The target was a bacterial acetyltransferase: MVISIRRSRHEEGEELVAIWCRSVDATHDFLSAEYRAELEELVRSFLPEAPLWVAVNERDRPVGFMLLSGQHMDALFIDPDVRGCGVGRMLVKHALSMAPELTTNVNEQNEQAVGFYKKVGFKVTGRSEVDDLGKPYPLLNLAYVGDNADICTRRNSS

The starting binder was this nanobody, numbered sequentially along its chain: AVQLQASGGGFVQPGGSLRLSCAASGFTFKTYLMGWFRQAPGKEREFVSAISPKGRYTYYADSVKGRFTISRDNSKNTVYLQMNSLRAEDTATYYCAARIVLGPGNSRVKYWGQGTQVTVSS

The predicted pose of the binder on its target:
């Protein structure tokens, strides 16, 4: 699969919300059904208007996205159908090219994402017992440390 | 330019009420989770309340539940905080905030207002 990265288009809003839904449903089974529904409504209101970076396949169809604000990655979501294809690494590499002191947050209970971030070069810098909406879902704060040069130089390694 | 203009603060006796307003411009107000934070002198800024883009969901810090009510009017790009049964510990600068929410653990303030002072004193 050949993946390229571009800005989102306004008309892709519903397709990007669908990726968010599939990704969260595959990785966030710890959420109550009520909170999951609340989050979808919040995301559906914002995501179509958000200035996202989108990973697209050869048919120019979105398979993942991230939002970068300064040095902070506000979101990273990958269609579960392309998990293991390196899309997450590519989006993080793209973010690092613009924000070398990259930070993000992740639910502690999302073990797959915690493992992903540690593997690509993030370290835990903090923890909150509640999430940003005050719900009992602990968060880890993460910062890219740069000790894993594979992200920044993997394709250009010689 | 983004502006969040908070107003309605003032001096009030314990048990009194105030209504804060925050008028927004320069961004698409109706897509944001809007909220209020507060900061007392010498203390960290703390979450007070938030309301979802359509107003369906409201969130409150435990310290204000049952006393404060958040609401919004998307036609006026304005969020409100009705503060009842005020206490001395509610004394703080209150800041309006526009928050993005992209998932669990993916919520942060994108725009801050200048704040309005609330003083609760005998």
């Amino acid at each position: 699969m050949v993946i390229s990265i571009r800005r989102s288009r306004h008309e892709e809003g519903e397709e990007l919300v669908a990726i968010w839904c599939r990704s969260v449903d595959a990785t966030h089974d710890f959420l109550s059904a009520e909170y999951r529904a609340e989050l979808e409504e919040l995301v559906r209101s914002f995501l179509p208007e958000a200035p996202l970076w989108v990973a697209v396949n050869e048919r120019d169809r979105p398979v993942g996205f991230m939002l970068l604000s300064g040095q902070h990655m506000d979101a990273l979501f990958i269609d579960p159908d392309v998990r293991g294809c390196g899309v997450g690494r590519m989006l993080v590499k793209h973010a690092l090219s613009m924000a070398p002191e990259l930070t993000t947050n992740v639910n502690e209970q999302n073990e797959q994402a915690v493992g992903f971030y540690k593997k690509v070069g993030f370290k835990v810098t903090g923890r909150s017992e509640v999430d940003d909406l005050g719900k009992p879902y602990p968060l880890l704060n993460l910062a890219y440390v740069g000790d894993n040069a594979d992200i920044c130089t993997r394709r250009n390694s010689s | 330019a983004v502006q969040l203009q908070a107003s309605g603060g003032g001096f009030v006796q314990p048990g009194g009420s105030l209504r804060l307003s925050c008028a927004a411009s320069g961004f698409t107000f109706k897509t944001y989770l809007m909220g209020w934070f507060r900061q007392a002198p010498g203390k960290e800024r703390e979450f007070v309340s938030a309301i979802s883009p359509k107003g369906r969901y409201t969130y409150y810090a435990d310290s204000v539940k049952g006393r404060f009510t958040i609401s919004r009017d998307n036609s006026k790009n304005t969020v409100y905080l009705q503060m009842n049964s005020l206490r001395a510990e509610d004394t703080a600068t209150y800041y309006c905030a526009a928050r993005i929410v992209l998932g669990p653990g993916n919520s942060r303030v994108k725009y801050w207002g200048q704040g309005t002072q609330v003083t609760v004193s005998s």

All structures and binding outcomes described here were predicted by computation, and none was measured.

The first design put histidine in place of the binder's Pro104 and leucine in place of Gly105, both in the CDR3 loop, and came out behind the starting nanobody in the prediction. Proline had nestled against target His28, Leu31 and Leu39, whereas histidine lay against target Asn107, and leucine found little to hold. Leaving that largely nonpolar patch may have been the cost. The starting nanobody remained the reference, the best design so far and the basis for further replacements.

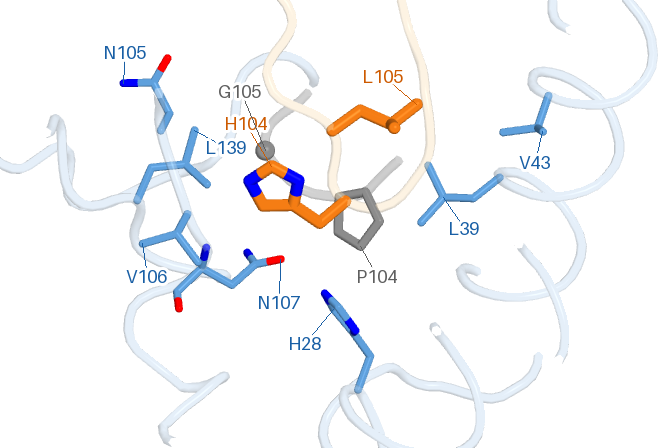
Histidine in place of Pro104 and leucine in place of Gly105 near target His28, Leu39 and Asn107, with old side chains gray, new ones orange and target residues blue. These views use one predicted model apiece and draw its polar contacts as dashes; the text goes by what most predictions agree on, which may be fewer bonds.

Isoleucine in place of Thr31 in CDR1, with threonine in place of Arg56 in CDR2, left the prediction about level. Isoleucine kept contact with target Phe46 and exchanged Ser45 for Glu49, while threonine replaced a salt bridge to target Glu41 with a hydrogen bond. Neither was retained.

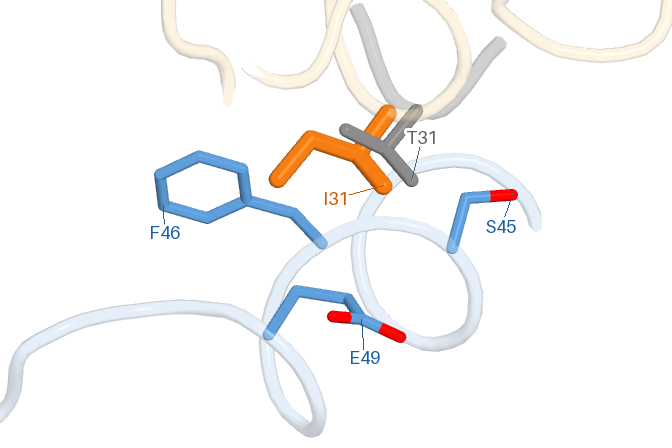
Isoleucine in place of Thr31, beside target Ser45, Phe46 and Glu49.

Alanine in place of Thr31 and arginine in place of CDR3's Ser107 also made no appreciable predicted difference. Alanine touched target Phe46 and Glu49. Arginine lost serine's backbone hydrogen bond to target Asp132 but bonded to Ser128 and reached Leu139, perhaps an even exchange. The reference stood.

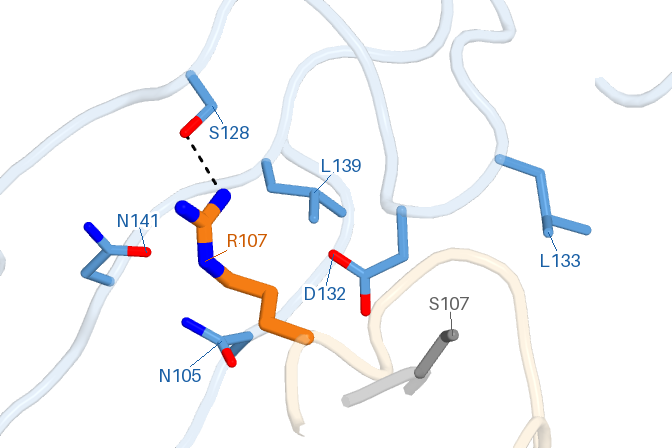
Arginine in place of Ser107, near target Ser128, Asp132 and Leu139.

A design with methionine in place of Arg99 and phenylalanine in place of Leu102, both in CDR3, came out ahead in the prediction. Methionine gave up a hydrogen bond to the backbone of target Asp132 and only grazed Leu133. Phenylalanine kept leucine's backbone hydrogen bond to target Trp20 and its neighbors Phe46, Leu67, Asp74 and Ala75. The larger ring plausibly filled this mostly hydrophobic pocket better, although this comparison could not separate the replacements. Both entered the new reference.

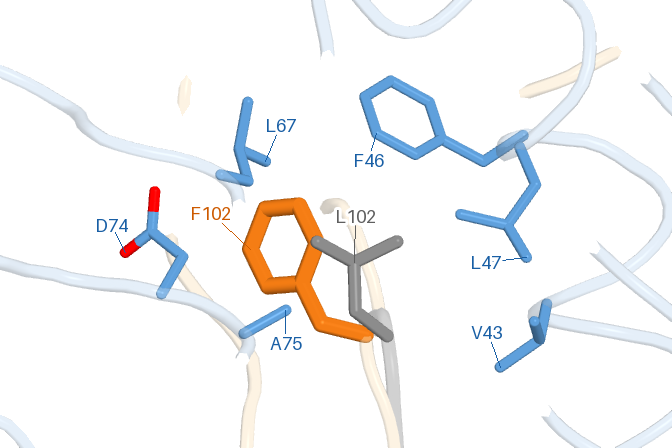
Phenylalanine in place of Leu102, among target Phe46, Leu67, Asp74 and Ala75.

Asparagine in place of Gly103 in CDR3 was expected to hurt. The new side chain met target Phe77, but the neighboring binder Pro104 lost contact with target Val24. Glycine permits backbone shapes that other residues resist, and the loop may have needed that freedom.

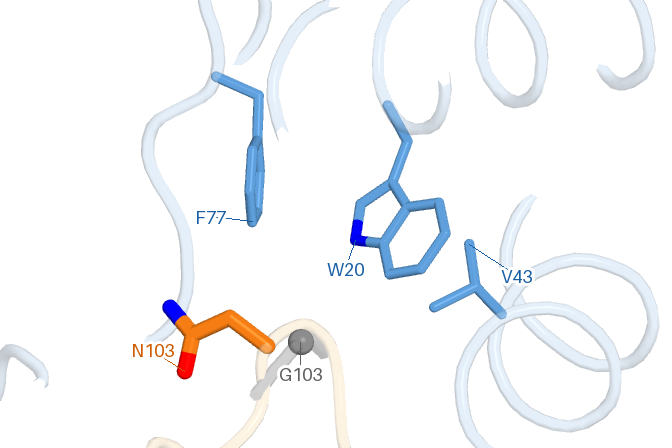
Asparagine in place of Gly103, near target Trp20, Val43 and Phe77.

With tryptophan in place of Leu33 in CDR1 and histidine in place of Tyr57 in CDR2, the design fell far behind in the prediction. Tryptophan pressed on target Tyr35 and Leu133, while histidine left target Glu41 for Glu34 and Tyr35 and hydrogen-bonded to Glu38. The nanobody shifted on the target, and its Ile100 lost target Phe46. The new contacts apparently came at the expense of a better overall fit.

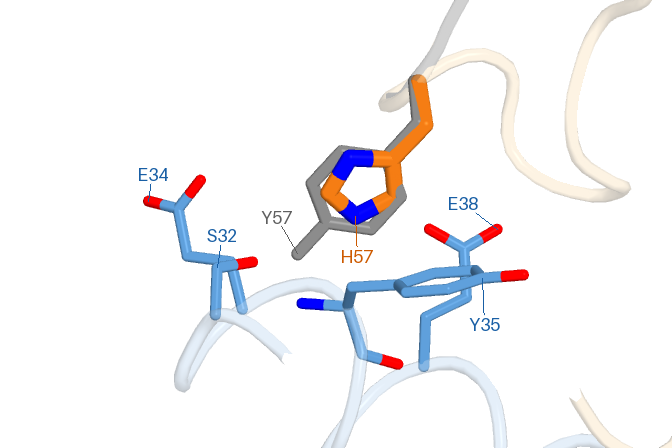
Histidine in place of Tyr57, near target Glu34, Tyr35 and Glu38, with the old binder laid onto the new pose.

Isoleucine in place of Gly103, together with lysine in place of CDR3's Arg108, was expected to hurt binding. Isoleucine reached target Phe77, as asparagine had. Lysine kept the positive charge but reproduced neither arginine's salt bridge to target Asp74 nor its hydrogen bond to Ser69, possibly because it is shorter and has fewer donors. Either replacement could have been responsible.

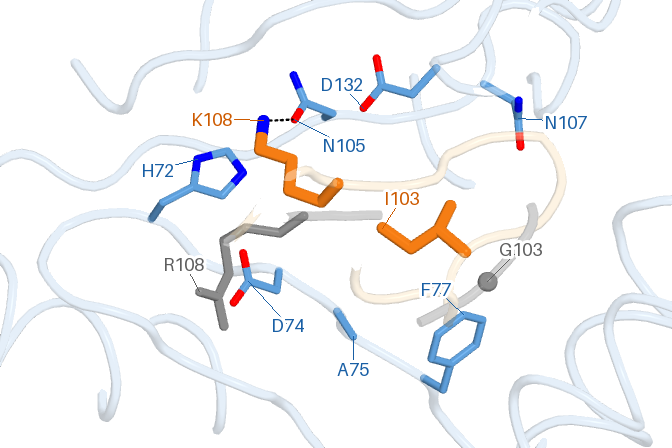
Lysine in place of Arg108 and isoleucine in place of Gly103, near target Asp74, Ala75 and Phe77.

Phenylalanine in place of Pro53 in CDR2 and tryptophan in place of Ile100 in CDR3 came out behind in the prediction. Phenylalanine added target Ser45 to proline's contact with Leu42, and tryptophan spread from target Phe46 onto Ala50, Pro51 and Leu67. These broader contacts did not explain the setback.

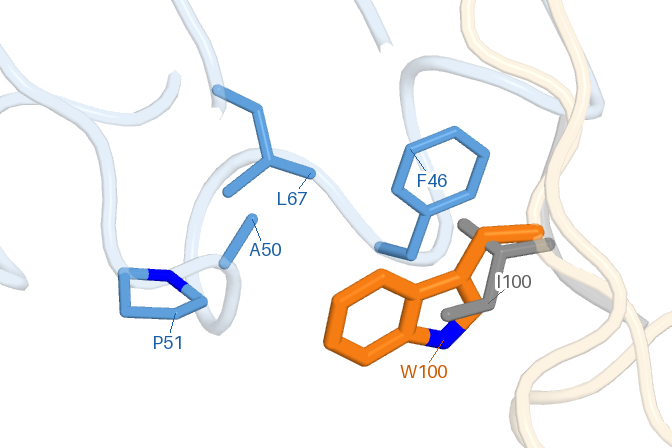
Tryptophan in place of Ile100, beside target Phe46, Ala50, Pro51 and Leu67.

Arginine in place of Gly105 was expected to hurt. It lay along target Asn105, Val106, Asn107 and Leu139, where glycine had made little contact. However, binder Pro104 lost target Val24 and His28, and binder Ser107 lost its backbone hydrogen bond to target Asp132. Accommodating arginine seemed to disturb the loop on both sides.

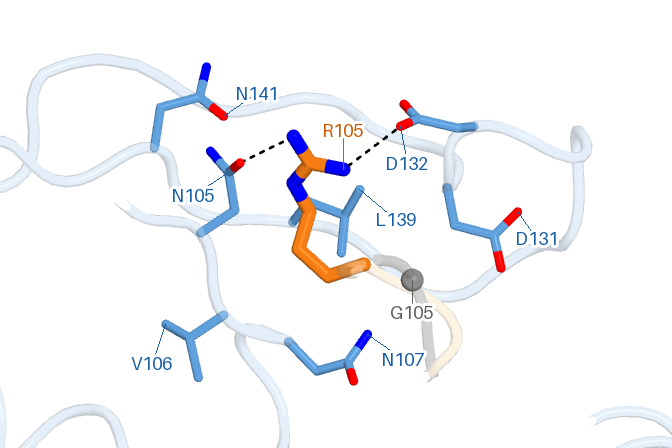
Arginine in place of Gly105, near target Asn105, Val106, Asn107 and Leu139.

Asparagine in place of Pro53 was expected to help, and this design became the reference. Proline's contact with target Leu42 disappeared, and asparagine merely brushed Ser45. Elsewhere, binder Val101 gained target Leu133 while binder Pro104 lost target Val24. The contacts offered no clear explanation, though removing proline's backbone constraint may have let CDR2 settle differently.

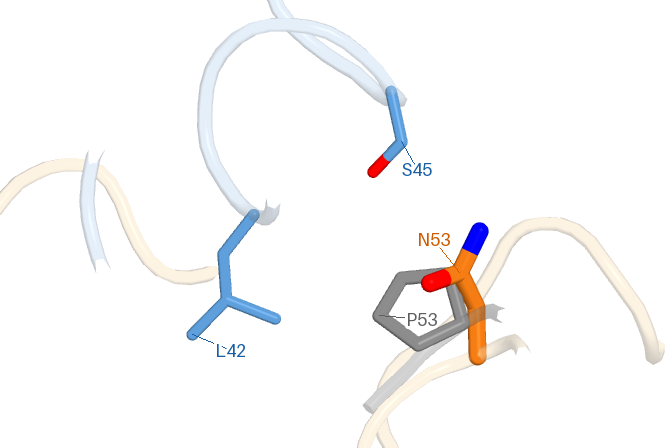
Asparagine in place of Pro53, beside target Leu42 and Ser45.

Tryptophan in place of Ser107 put the design far behind in the prediction. Serine had sat against target Asp132 and hydrogen-bonded to it. The indole instead lay against target Leu42 and Leu133, and binder Val101 lost its own contact with Leu133. Hydrophobic bulk appeared a poor substitute for a polar link to the aspartate.

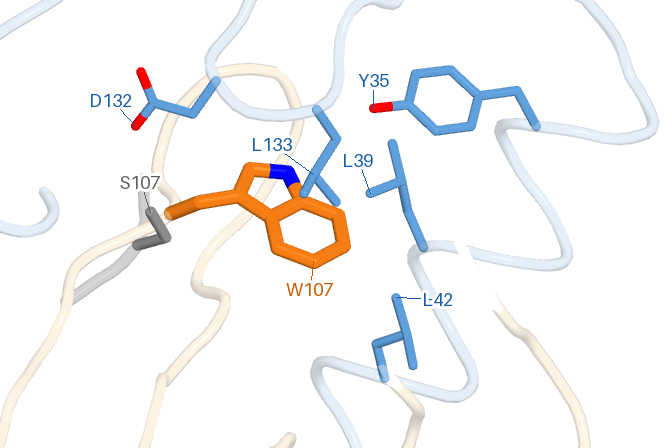
Tryptophan in place of Ser107, near target Leu42, Asp132 and Leu133.

Arginine in place of Thr31 and glutamate in place of Gly105 came out ahead in the prediction. Arginine, like threonine, only skimmed the target. Glutamate hydrogen-bonded to target His28 and rested against Asn105, Val106 and Asn107. Binder Asn106 also gained hydrogen bonds to target His72 and Asn105, although binder Arg108 lost its bond to target Ser69. An acceptor able to reach the histidine may have anchored the loop as arginine at 105 had not. Both replacements passed into the reference, their separate effects unresolved.

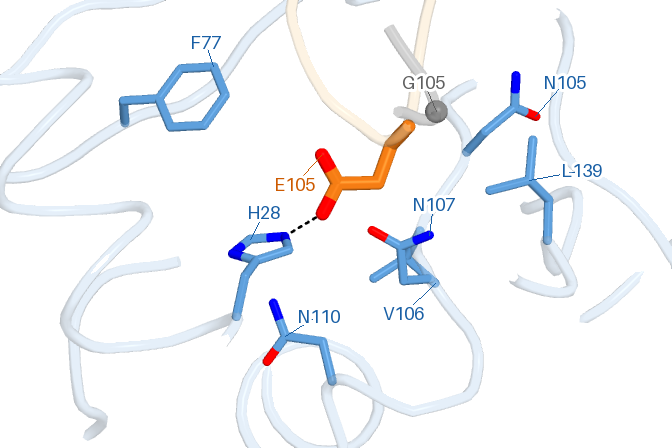
Glutamate in place of Gly105, among target His28, Asn105, Val106 and Asn107.

Glycine in place of Glu105, combined with threonine in place of the adjacent Asn106, was expected to hurt. The hydrogen bonds to target His28, His72 and Asn105 all vanished, and both smaller residues made only glancing contact. Binder Pro104 gained target Trp20, Val24 and Phe77, apparently too little to offset the lost polar network.

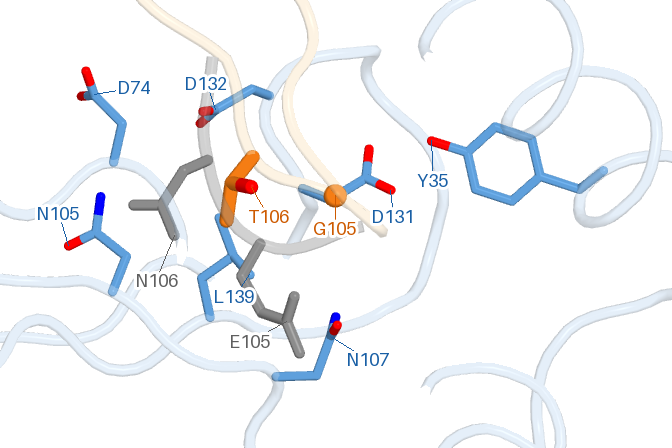
Glycine in place of Glu105 and threonine in place of Asn106, near target Asp74, Asn105 and Asp132.

The design with isoleucine in place of Arg31 and threonine in place of Asn106 came out far behind in the prediction. Isoleucine touched target Phe46 and Glu49, while threonine again forfeited the bonds to target His72 and Asn105. Binder Phe102 also lost target Asp74, and binder Pro104 lost target His28. Since isoleucine at 31 had been tolerated earlier, threonine was the likelier cause, though it was not tested alone.

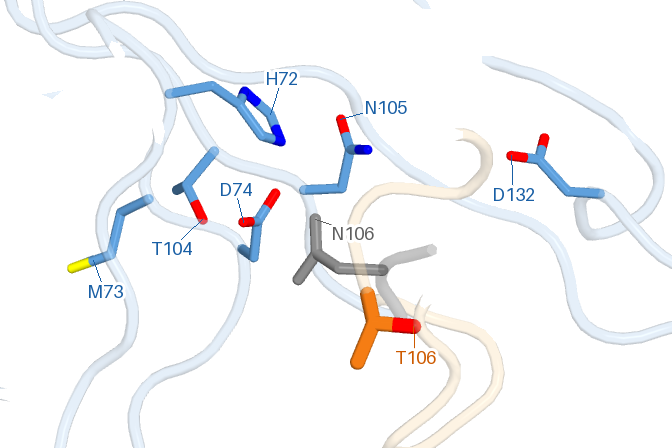
Threonine in place of Asn106, beside target His72, Asp74 and Asn105.

Threonine in place of Glu105 and phenylalanine in place of Ser107 were expected to hurt greatly. Threonine touched target Val106, Asn107 and Leu139 but no longer reached His28. Phenylalanine preserved the backbone hydrogen bond to target Asp132 and added contact with Leu133, yet had no hydroxyl for serine's side-chain bond. Each position thus surrendered a polar interaction, which plausibly accounted for the decline.

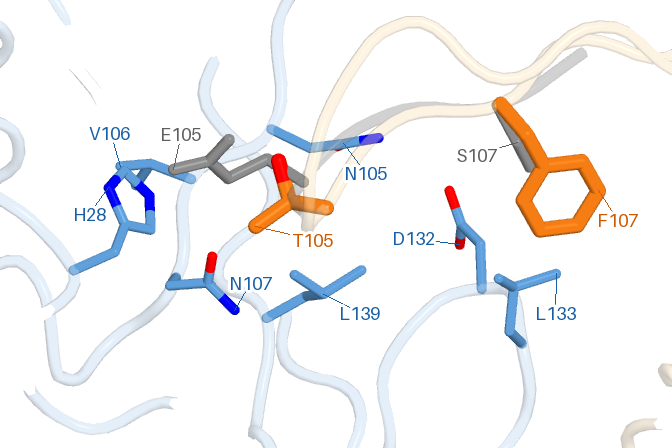
Threonine in place of Glu105 and phenylalanine in place of Ser107, near target His28, Asp132 and Leu133.

Leucine in place of Phe102, a return to the starting residue, fell far behind in the prediction. Leucine retained the backbone bond to target Trp20 and the contacts with Phe46, Leu67 and Asp74, even adding Ala75, while binder Tyr59 lost packing against target Tyr35 and Glu38. This single replacement isolated the value of phenylalanine. The local contacts did not explain it, but a flat ring may have fitted beside target Phe46 more snugly.

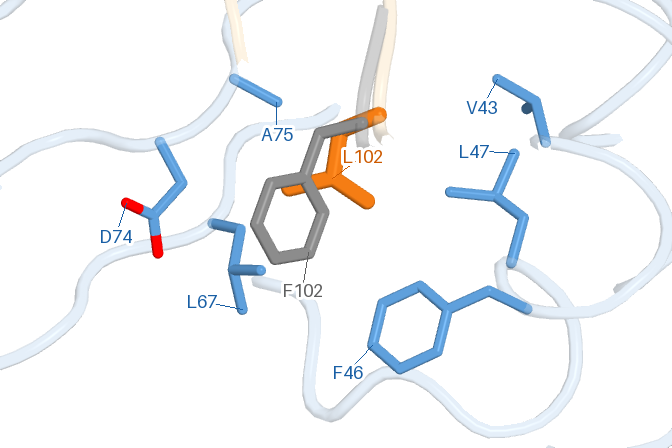
Leucine in place of Phe102, among target Phe46, Leu67, Asp74 and Ala75.

Isoleucine in place of Phe102, with methionine in place of Glu105, was expected to hurt considerably. Isoleucine made the same contacts as leucine and likewise lacked a ring. Methionine touched target Phe77 and Val106 and formed a backbone hydrogen bond to target Asn107, but lost the bond to His28. Both changes may have contributed.

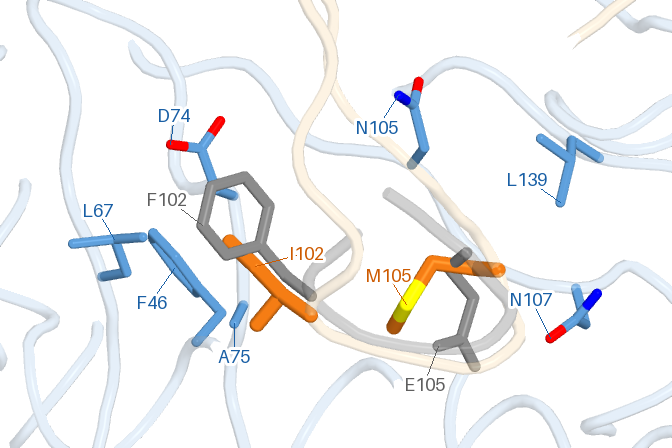
Isoleucine in place of Phe102 and methionine in place of Glu105, near target Phe46, Leu67 and Asn107.

Phenylalanine in place of Tyr57 and threonine in place of Ser107 came out about even with the reference in the prediction. Phenylalanine lost a hydrogen bond to target Glu41 but still lay against it and Glu38. Threonine, which shares serine's hydroxyl, kept the backbone and side-chain bonds to target Asp132. The chemistry that mattered seemed preserved, and the reference was unchanged.

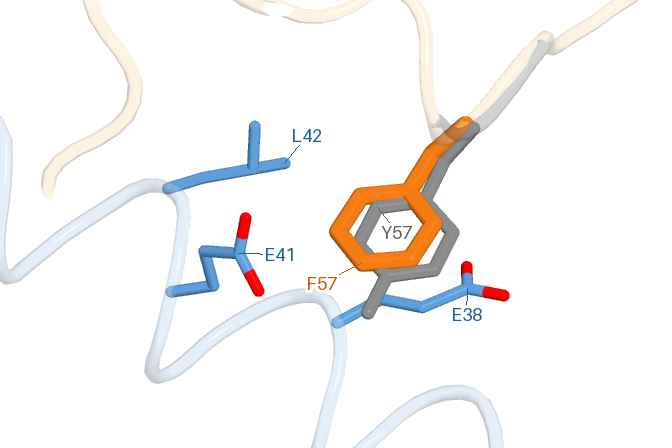
Phenylalanine in place of Tyr57, beside target Glu38, Glu41 and Leu42.

The best design overall therefore carried arginine in place of Thr31, asparagine in place of Pro53, methionine in place of Arg99, phenylalanine in place of Leu102 and glutamate in place of Gly105. It came out far ahead of the starting nanobody in the prediction, with a confidently modelled interface.

Its sequence was: AVQLQASGGGFVQPGGSLRLSCAASGFTFKRYLMGWFRQAPGKEREFVSAISNKGRYTYYADSVKGRFTISRDNSKNTVYLQMNSLRAEDTATYYCAAMIVFGPENSRVKYWGQGTQVTVSS

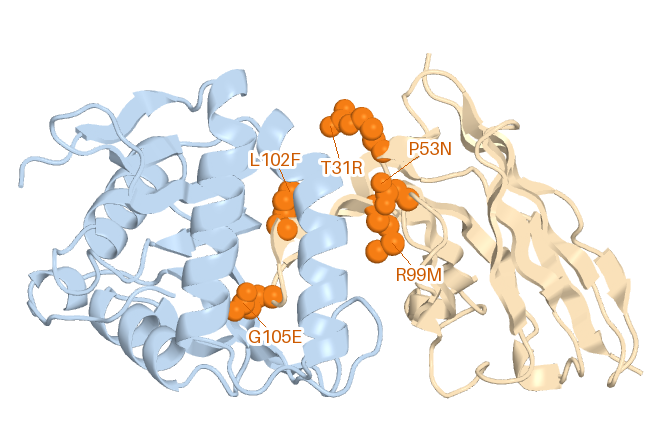
The whole final complex, with the target pale blue, the binder pale orange and side chains that differ from the start as orange spheres.

Against this target, the predictions favored a CDR3 with a hydrophobic stretch followed by a polar one. Binder Ile100 and Val101 covered target Phe46 and Leu42, and binder Pro104 met target His28, Leu31 and Leu39. Between them, phenylalanine was strongly preferred to leucine at 102, and glycine was best kept at 103. In the polar stretch, the favored residues were glutamate at 105 for target His28, asparagine at 106 for target His72 and Asn105, a small hydroxyl residue at 107 for target Asp132, and arginine at 108 for target Asp74, although several of these preferences rested on paired replacements. In CDR2, aromatic rings at 57 and 59 supported the interface around target Glu38, and asparagine was preferred to proline at 53. Binder positions 31 and 56 appeared more permissive.

The predictions disfavored designs with a side chain at 103, arginine at 105, threonine at 106 or an aromatic ring at 107, as well as the paired replacements that brought tryptophan to 33 or 100 or histidine to 104. Extra bulk often added contacts without helping, and the favored design instead combined a ring in the hydrophobic pocket with hydrogen-bonding partners for the polar residues beside it.